A binder to this site on the DUF1018 domain-containing protein faces a mixed chemical problem. Helices and adjoining loops present aromatic and aliphatic side chains among serines and charged residues, so the binder has to cover nonpolar surface without stranding polar groups away from water.

Target sequence: MISTRQLKILQSLLVRRFNDREARLAFLSSLVCRELGSSKELTEDEAFKVLDWLGYNYSNEAYFDSHSTQHLSILAKCHELGWVHEATPRIPDLQRLGRWLLSKKCPVQKPLKEMTSKEVSKVIGALEKIIEKRYEKK

The starting binder is a nanobody (VHH): QVQLQESGGGLVQAGGSLRLSCAASGTTSNIIAEGWYRQAPGKEREFVATIQSDGRTGYADSVKGRFTISRDNAKNTVYLQMNSLKPEDTAVYYCAVIDYSRRLEMYWGQGTQVTVSS

The two are predicted to dock like this:
Amino acid sequence: MISTRQLKILQSLLVRRFNDREARLAFLSSLVCRELGSSKELTEDEAFKVLDWLGYNYSNEAYFDSHSTQHLSILAKCHELGWVHEATPRIPDLQRLGRWLLSKKCPVQKPLKEMTSKEVSKVIGALEKIIEKRYEKK
Amino acid sequence: QVQLQESGGGLVQAGGSLRLSCAASGTTSNIIAEGWYRQAPGKEREFVATIQSDGRTGYADSVKGRFTISRDNAKNTVYLQMNSLKPEDTAVYYCAVIDYSRRLEMYWGQGTQVTVSS
Repeated sequence: MISTRQLKILQSLLVRRFNDREARLAFLSSLVCRELGSSKELTEDEAFKVLDWLGYNYSNEAYFDSHSTQHLSILAKCHELGWVHEATPRIPDLQRLGRWLLSKKCPVQKPLKEMTSKEVSKVIGALEKIIEKRYEKK
Repeated sequence: QVQLQESGGGLVQAGGSLRLSCAASGTTSNIIAEGWYRQAPGKEREFVATIQSDGRTGYADSVKGRFTISRDNAKNTVYLQMNSLKPEDTAVYYCAVIDYSRRLEMYWGQGTQVTVSS
């Protein structure tokens, strides 16, 4: 189902555009092509589709501190995962990282720059497990 | 701006059929979803059906199998075919669209009354 961070962002964007709850639910129901009683009923994939329609900049979640060795380790893991721009593959794709940070696969539901060192370590560990699974399948 | 005009409502016996139309005018090139909602007296407006710009459709459980939404792009008109009507289908039916032309906006028609007698 929708992640805590996805829900917070979505609700913030919707209150700026719609006057009341009925209007927001009508909008969401029409956009996801099914009846909704609450925005919490959105799946994670539906929430991403709605955020895409609303034009959310996922790189907002992935802005990093270039002086943090932990943040740079995350960017190196993006490289290893192939989360890079197609035209410039040496450059990490912060939209792709930001989207992953919003997903339930990420153990910490906040922007990268707002994480403590312990929280960043959990994120690094999660990314390492994804990389390990790729090597096991090969 | 998008202007919407519903038509096709009326009085019908239970088990009967009606076809609602929603004609869109104005700047219609950025409509991404169209749909029908209904409101019975003393109740909240509820979802009935939607059709996406890519052709996907969705229905409320209460109308599945009885109602069909469709679109004529040449006429900028969305239709709701309502079959096997029941007294509980009695409501004002509103057409609505989601438009992307300036910002995501939702526009509503004025409504058309459907009354199903037992």

All structures and binding outcomes described here are computed, not measured. Residues are numbered sequentially along each chain, without an antibody numbering scheme. Each round makes substitutions in the current lead, initially the starting nanobody, and is judged against it. Substitutions are carried forward only where stated.

## Round 1: L104→Y

L104 in CDR3 lies against target F27, W53 and L54. L104→Y is predicted to impair binding severely. The variant has no reliably modelled position on the target, but a rigid ring with a polar hydroxyl may fit this nonpolar cluster less well than leucine.

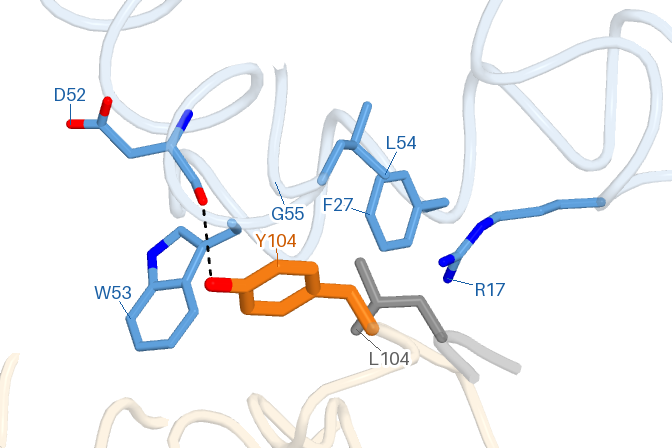
L104→Y is shown near target F27, W53 and L54, with the old side chain gray, the new one orange and target residues blue. The close-ups each come from a single predicted structure, whose polar contacts are dashed; the text counts only contacts that most of the models share.

## Round 2: I32→V and I98→F

Two changes are made to the binder: I32→V in CDR1, where isoleucine touches target W53, and I98→F in CDR3, where it meets target F27, S30 and L31. The predicted outcome for binding is a decline. The new contacts are uncertain, and the effect of shortening one side chain cannot be separated from that of enlarging the other.

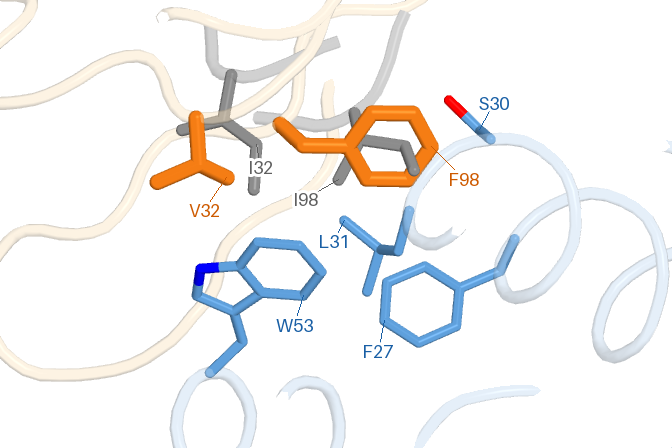
I32→V and I98→F are shown with target F27, S30, L31 and W53.

## Round 3: Y100→P

Y100 in CDR3 only grazes target W53. Under the Y100→P variant, interaction with the target is expected to be disfavoured. No dependable complex emerges. Proline removes the aromatic ring and restricts the backbone, which may distort the loop carrying binder I98 and L104.

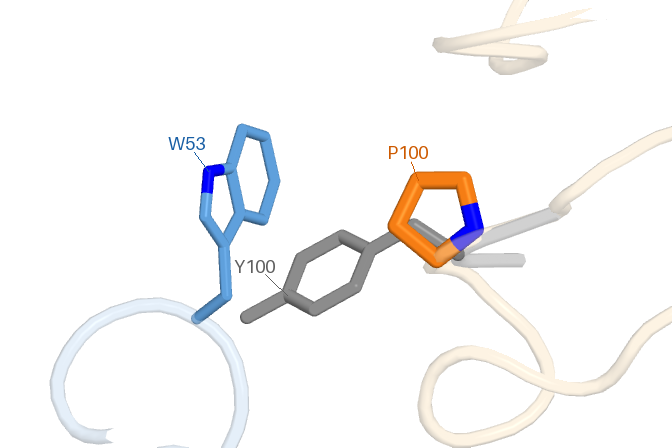
Y100→P is shown beside target W53.

## Round 4: I98→R

I98→R introduces a charge where CDR3 contacts target F27, S30 and L31. The variant behaves in the model as a severely compromised binder. Its placement is unresolved; burying a long, charged side chain against phenylalanine and leucine is likely to be costly.

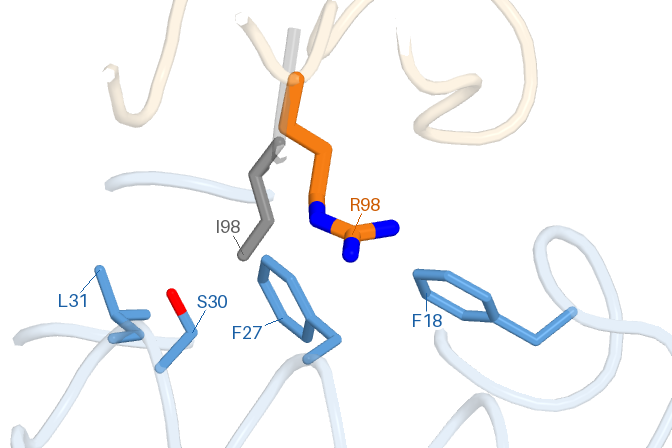
I98→R is shown with target F18, F27, S30 and L31.

## Round 5: I32→S

I32 in CDR1 rests against target W53. I32→S is expected to impair binding. The model cannot place this variant with confidence, although a small, polar serine would presumably cover less of the indole ring than isoleucine does.

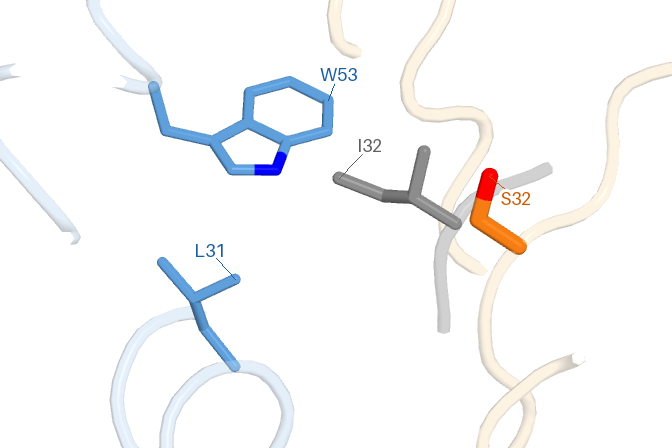
I32→S is shown near target L31 and W53.

## Round 6: L104→F

The substitution L104→F is made at the CDR3 contact with target F27, W53 and L54. The predicted outcome for binding is a steep decline, with no trustworthy bound arrangement. Phenylalanine lacks the tyrosine hydroxyl yet also fares badly, suggesting that ring size or shape is the difficulty.

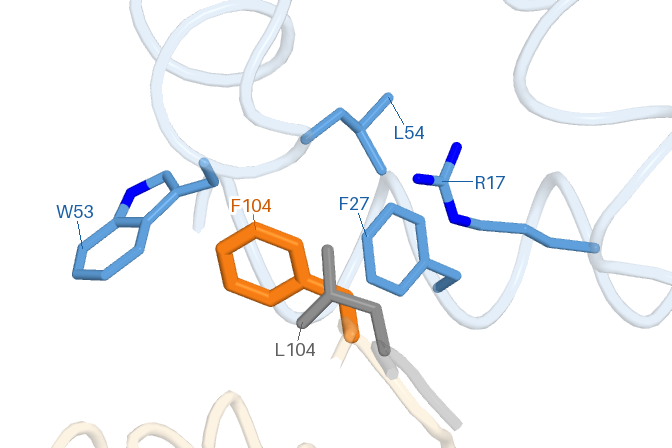
L104→F is shown with target R17, F27, W53 and L54.

## Round 7: I98→W

I98→W puts the largest aromatic side chain where isoleucine meets target F27, S30 and L31. Under this variant, interaction is predicted to be strongly disfavoured. Its contacts cannot be assigned reliably. Together with arginine, tryptophan suggests that this CDR3 position has little spare room.

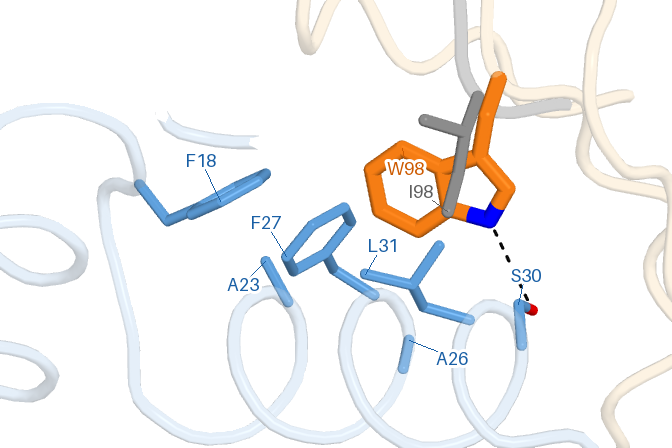
I98→W is shown among target A26, F27, S30 and L31.

## Round 8: R56→G and G58→I

R56→G and G58→I replace two CDR2 residues in marginal contact with target C33. The variant is modelled as a compromised binder, with no settled position. Added flexibility at position 56 or added bulk at 58 could be responsible.

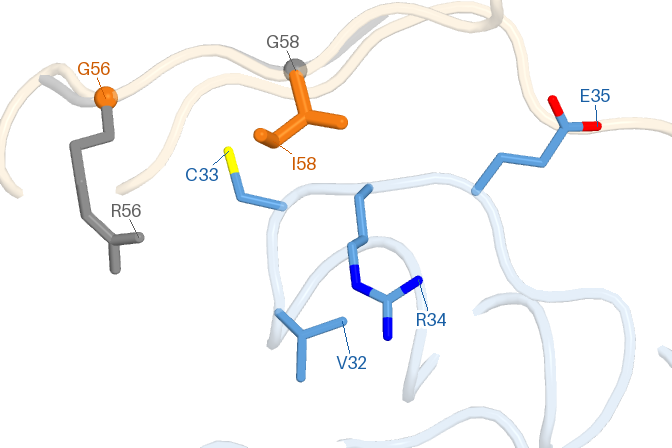
R56→G and G58→I are overlaid on the earlier design's pose near target V32, C33, R34 and E35.

## Round 9: A33→K

A33 in CDR1 sets its methyl group against target S30. A33→K is predicted to impair binding greatly. The resulting geometry is uncertain, but a space suited to alanine seems unlikely to admit a long, charged lysine.

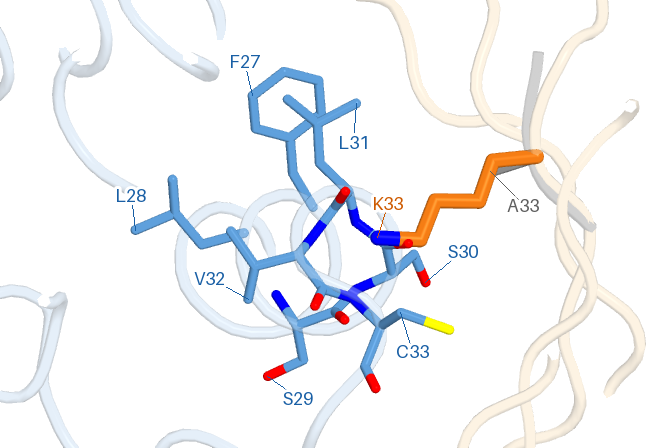
A33→K is overlaid on the earlier design's pose near target S29, S30 and L31.

## Round 10: R56→K

A conservative substitution, R56→K, is made where CDR2 brushes target C33. The predicted outcome for binding is an improvement. K56 makes fuller contact with target C33, and binder Q52 gains a hydrogen bond to the backbone of target L31. Lysine keeps the positive charge, and its slimmer tip may let the loop settle closer. This variant becomes the current lead.

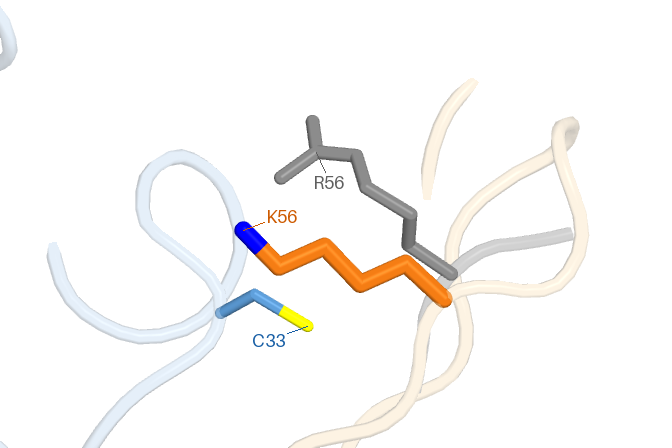
R56→K is shown beside target C33.

## Round 11: I51→A and Q52→N

I51→A and Q52→N shorten adjacent CDR2 residues. I51 has no persistent target contact, while Q52 touches target C33 and hydrogen bonds to the backbone of target S30 and L31. Under this variant, interaction is expected to be favoured.

A51 lightly touches target C33, and N52 retains the contacts with target L31 and C33 but not the bond to S30. Binder I32 now reaches target L31, and binder D54 forms a salt bridge with target K49. Binder E46 no longer sits near the like charge of target E35, while contacts of binder E44 with target E22 and binder T50 with target C33 lapse. These scattered changes suggest that the nanobody reseats, though neither substitution can be credited alone. Both join R56→K in the current lead.

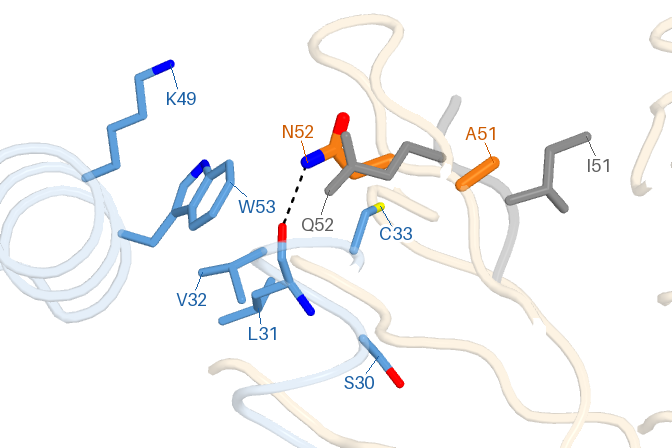
I51→A and Q52→N are shown with target S30, L31, C33 and K49.

## Round 12: N30→R and N52→R

N30→R alters a CDR1 residue without steady target contact, and N52→R replaces the CDR2 residue that bonds to the target L31 backbone and touches target C33. The variant behaves computationally as a much poorer binder and cannot be positioned reliably. Arginine may be too long to preserve the bond at position 52, although the effect of N30→R is not separated.

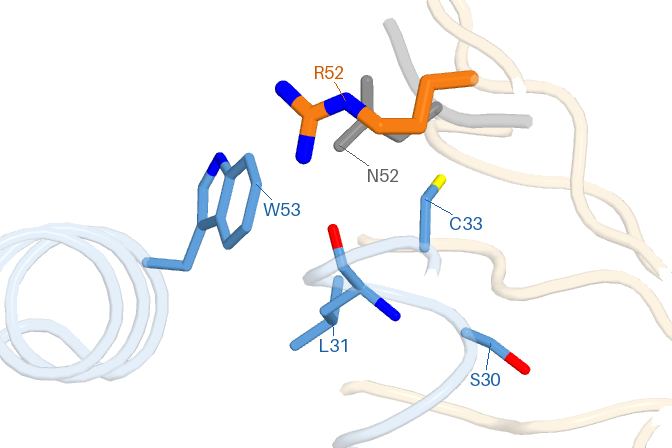
N52→R is overlaid on the earlier design's pose near target S30, L31, C33 and W53.

## Round 13: D99→G

D99 in CDR3 makes no lasting contact with the target. D99→G is predicted to improve binding. Glycine likewise has no steady target contact, but binder Y100 gains a hydrogen bond to the backbone of target W53, and binder R103 comes to lie against target R17. The benefit appears indirect, perhaps because greater backbone freedom or loss of the charge lets CDR3 adjust. The substitution is carried into the current lead.

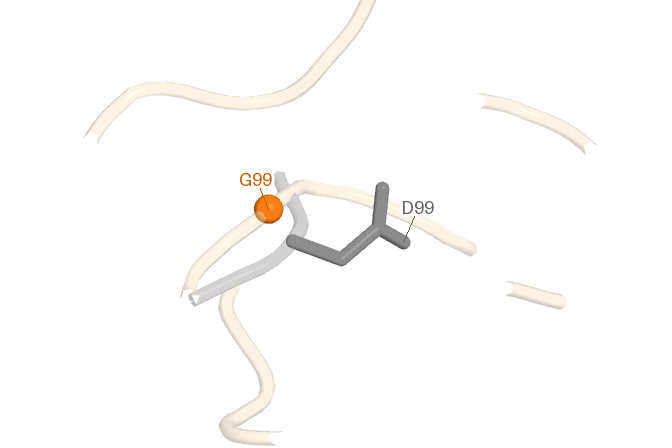
D99→G is shown with no target residue close enough to be drawn.

## Round 14: M106→F

The substitution M106→F is made where CDR3 covers target A26 and F27. The predicted outcome for binding is a large decline. No well-defined complex results; flexible methionine may follow the helix surface in a way that a rigid ring cannot.

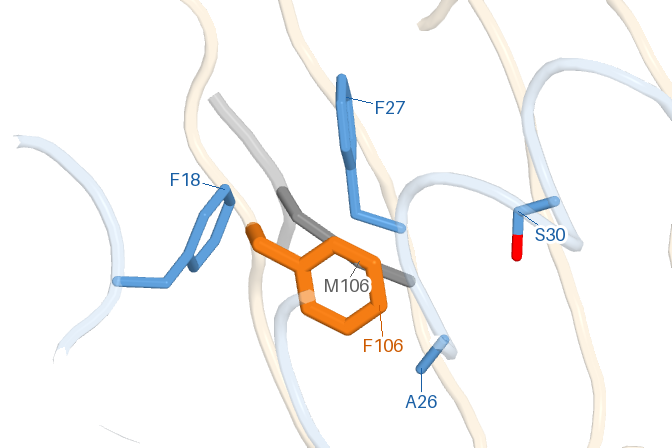
M106→F is shown with target F18, A26, F27 and S30.

## Round 15: A51→I

A51→I restores the original CDR2 residue where alanine skims target S30 and C33. Under this variant, interaction is predicted to be disfavoured. I51 has only slight contact with target C33, and binder I98 regains contact with target S30. However, binder A33 and N52 lose their contact and hydrogen bond, respectively, with target L31, and the salt bridge from binder D54 to target K49 disappears. This reversal isolates position 51 and suggests that alanine helps by letting its neighbours seat well.

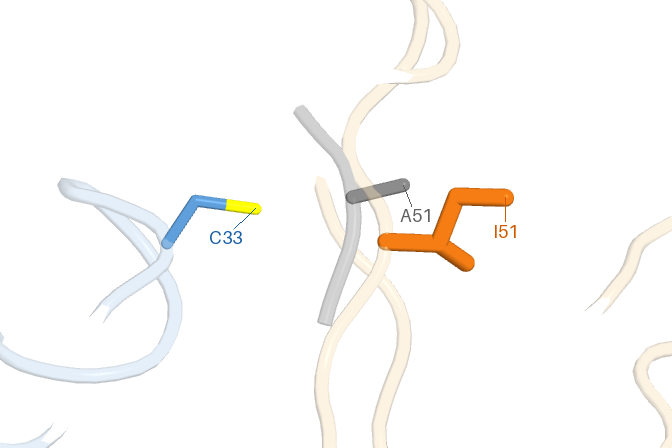
A51→I is shown beside target C33.

## Round 16: T50→D

T50→D replaces a CDR2 threonine that sits against target S30. The variant is modelled as a greatly weakened binder of uncertain orientation. A plausible cause is that the carboxylate loses access to water without gaining a compensating partner.

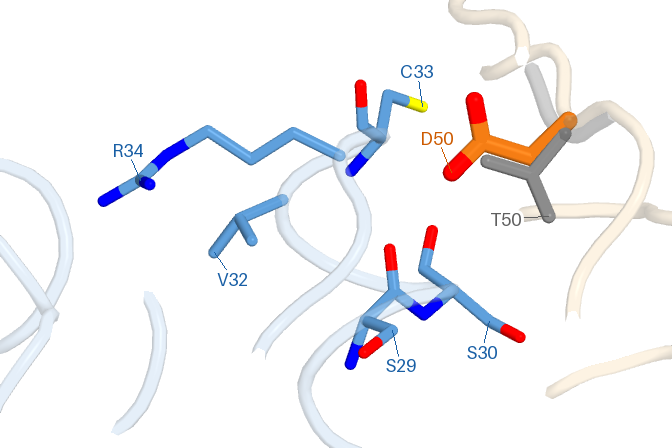
T50→D is overlaid on the earlier design's pose near target S29, S30, C33 and R34.

## Round 17: I98→F

In the current lead, I98 of CDR3 contacts target F27 and L31. I98→F, now made alone, is expected to impair binding severely. The ring meets target A26, F27 and S30 but leaves L31, and binder M106 gains contact with target A23. Target W53 loses its contacts with binder D54 and L104 and its backbone hydrogen bond with binder Y100. The extra bulk seems to lever the binder away from that tryptophan, consistent with the other large residues tried here.

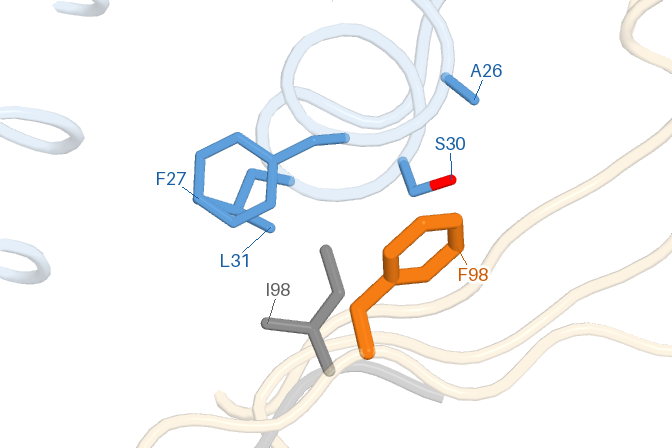
I98→F is shown with target A26, F27, S30 and L31.

## Round 18: A51→E and G58→N

Two substitutions are made in CDR2: A51→E, where alanine grazes target S30 and C33, and G58→N, where glycine grazes target C33. The predicted outcome for binding is a sharp decline, and the bound geometry is undetermined. Glutamate conflicts with the apparent preference for a small residue at position 51, but loss of the glycine may also matter.

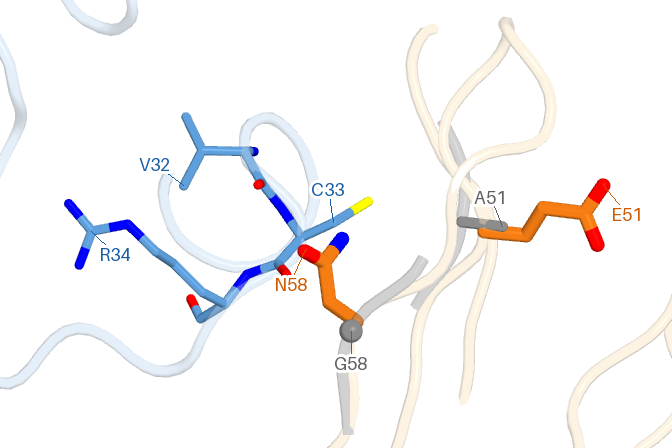
A51→E and G58→N are overlaid on the earlier design's pose near target V32, C33 and R34.

## The final design and the target's preferences

The best design carries I51→A, Q52→N, R56→K and D99→G. It has a confidently modelled interface and is predicted to bind far better than the starting nanobody.

Final sequence: QVQLQESGGGLVQAGGSLRLSCAASGTTSNIIAEGWYRQAPGKEREFVATANSDGKTGYADSVKGRFTISRDNAKNTVYLQMNSLKPEDTAVYYCAVIGYSRRLEMYWGQGTQVTVSS

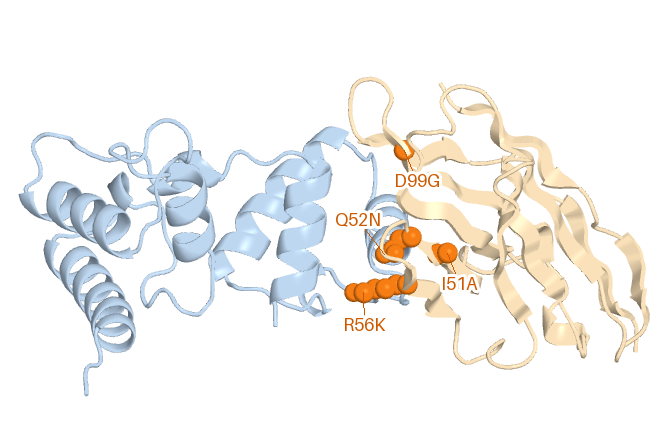
The final complex is shown with the target pale blue, the binder pale orange and side chains that differ from the start as orange spheres.

The predictions favour medium-sized, nonaromatic hydrophobic side chains over target F27, L31 and W53, supplied by binder I32, I98, L104 and M106, with a small A33 alongside. The framework extends this surface: binder Y37 hydrogen bonds to target S30 and the A26 backbone, binder F47 covers target S29, R34 and E35, and binder W108 touches target A26.

Around this centre, the favoured design bonds binder N52 and Y100 to the backbone of target L31 and W53, respectively, pairs binder D54 with target K49, and lays binder K56 against target C33. Alanine at binder position 51 and glycine at 99 appear to help their neighbours make such contacts.

In the binder, the predictions argue against aromatic rings at 98, 104 and 106, lysine at 33, aspartate at 50, arginine at 98, serine at 32 and proline at 100. They favour keeping the nonpolar centre at its original size and trimming selected loop side chains around it.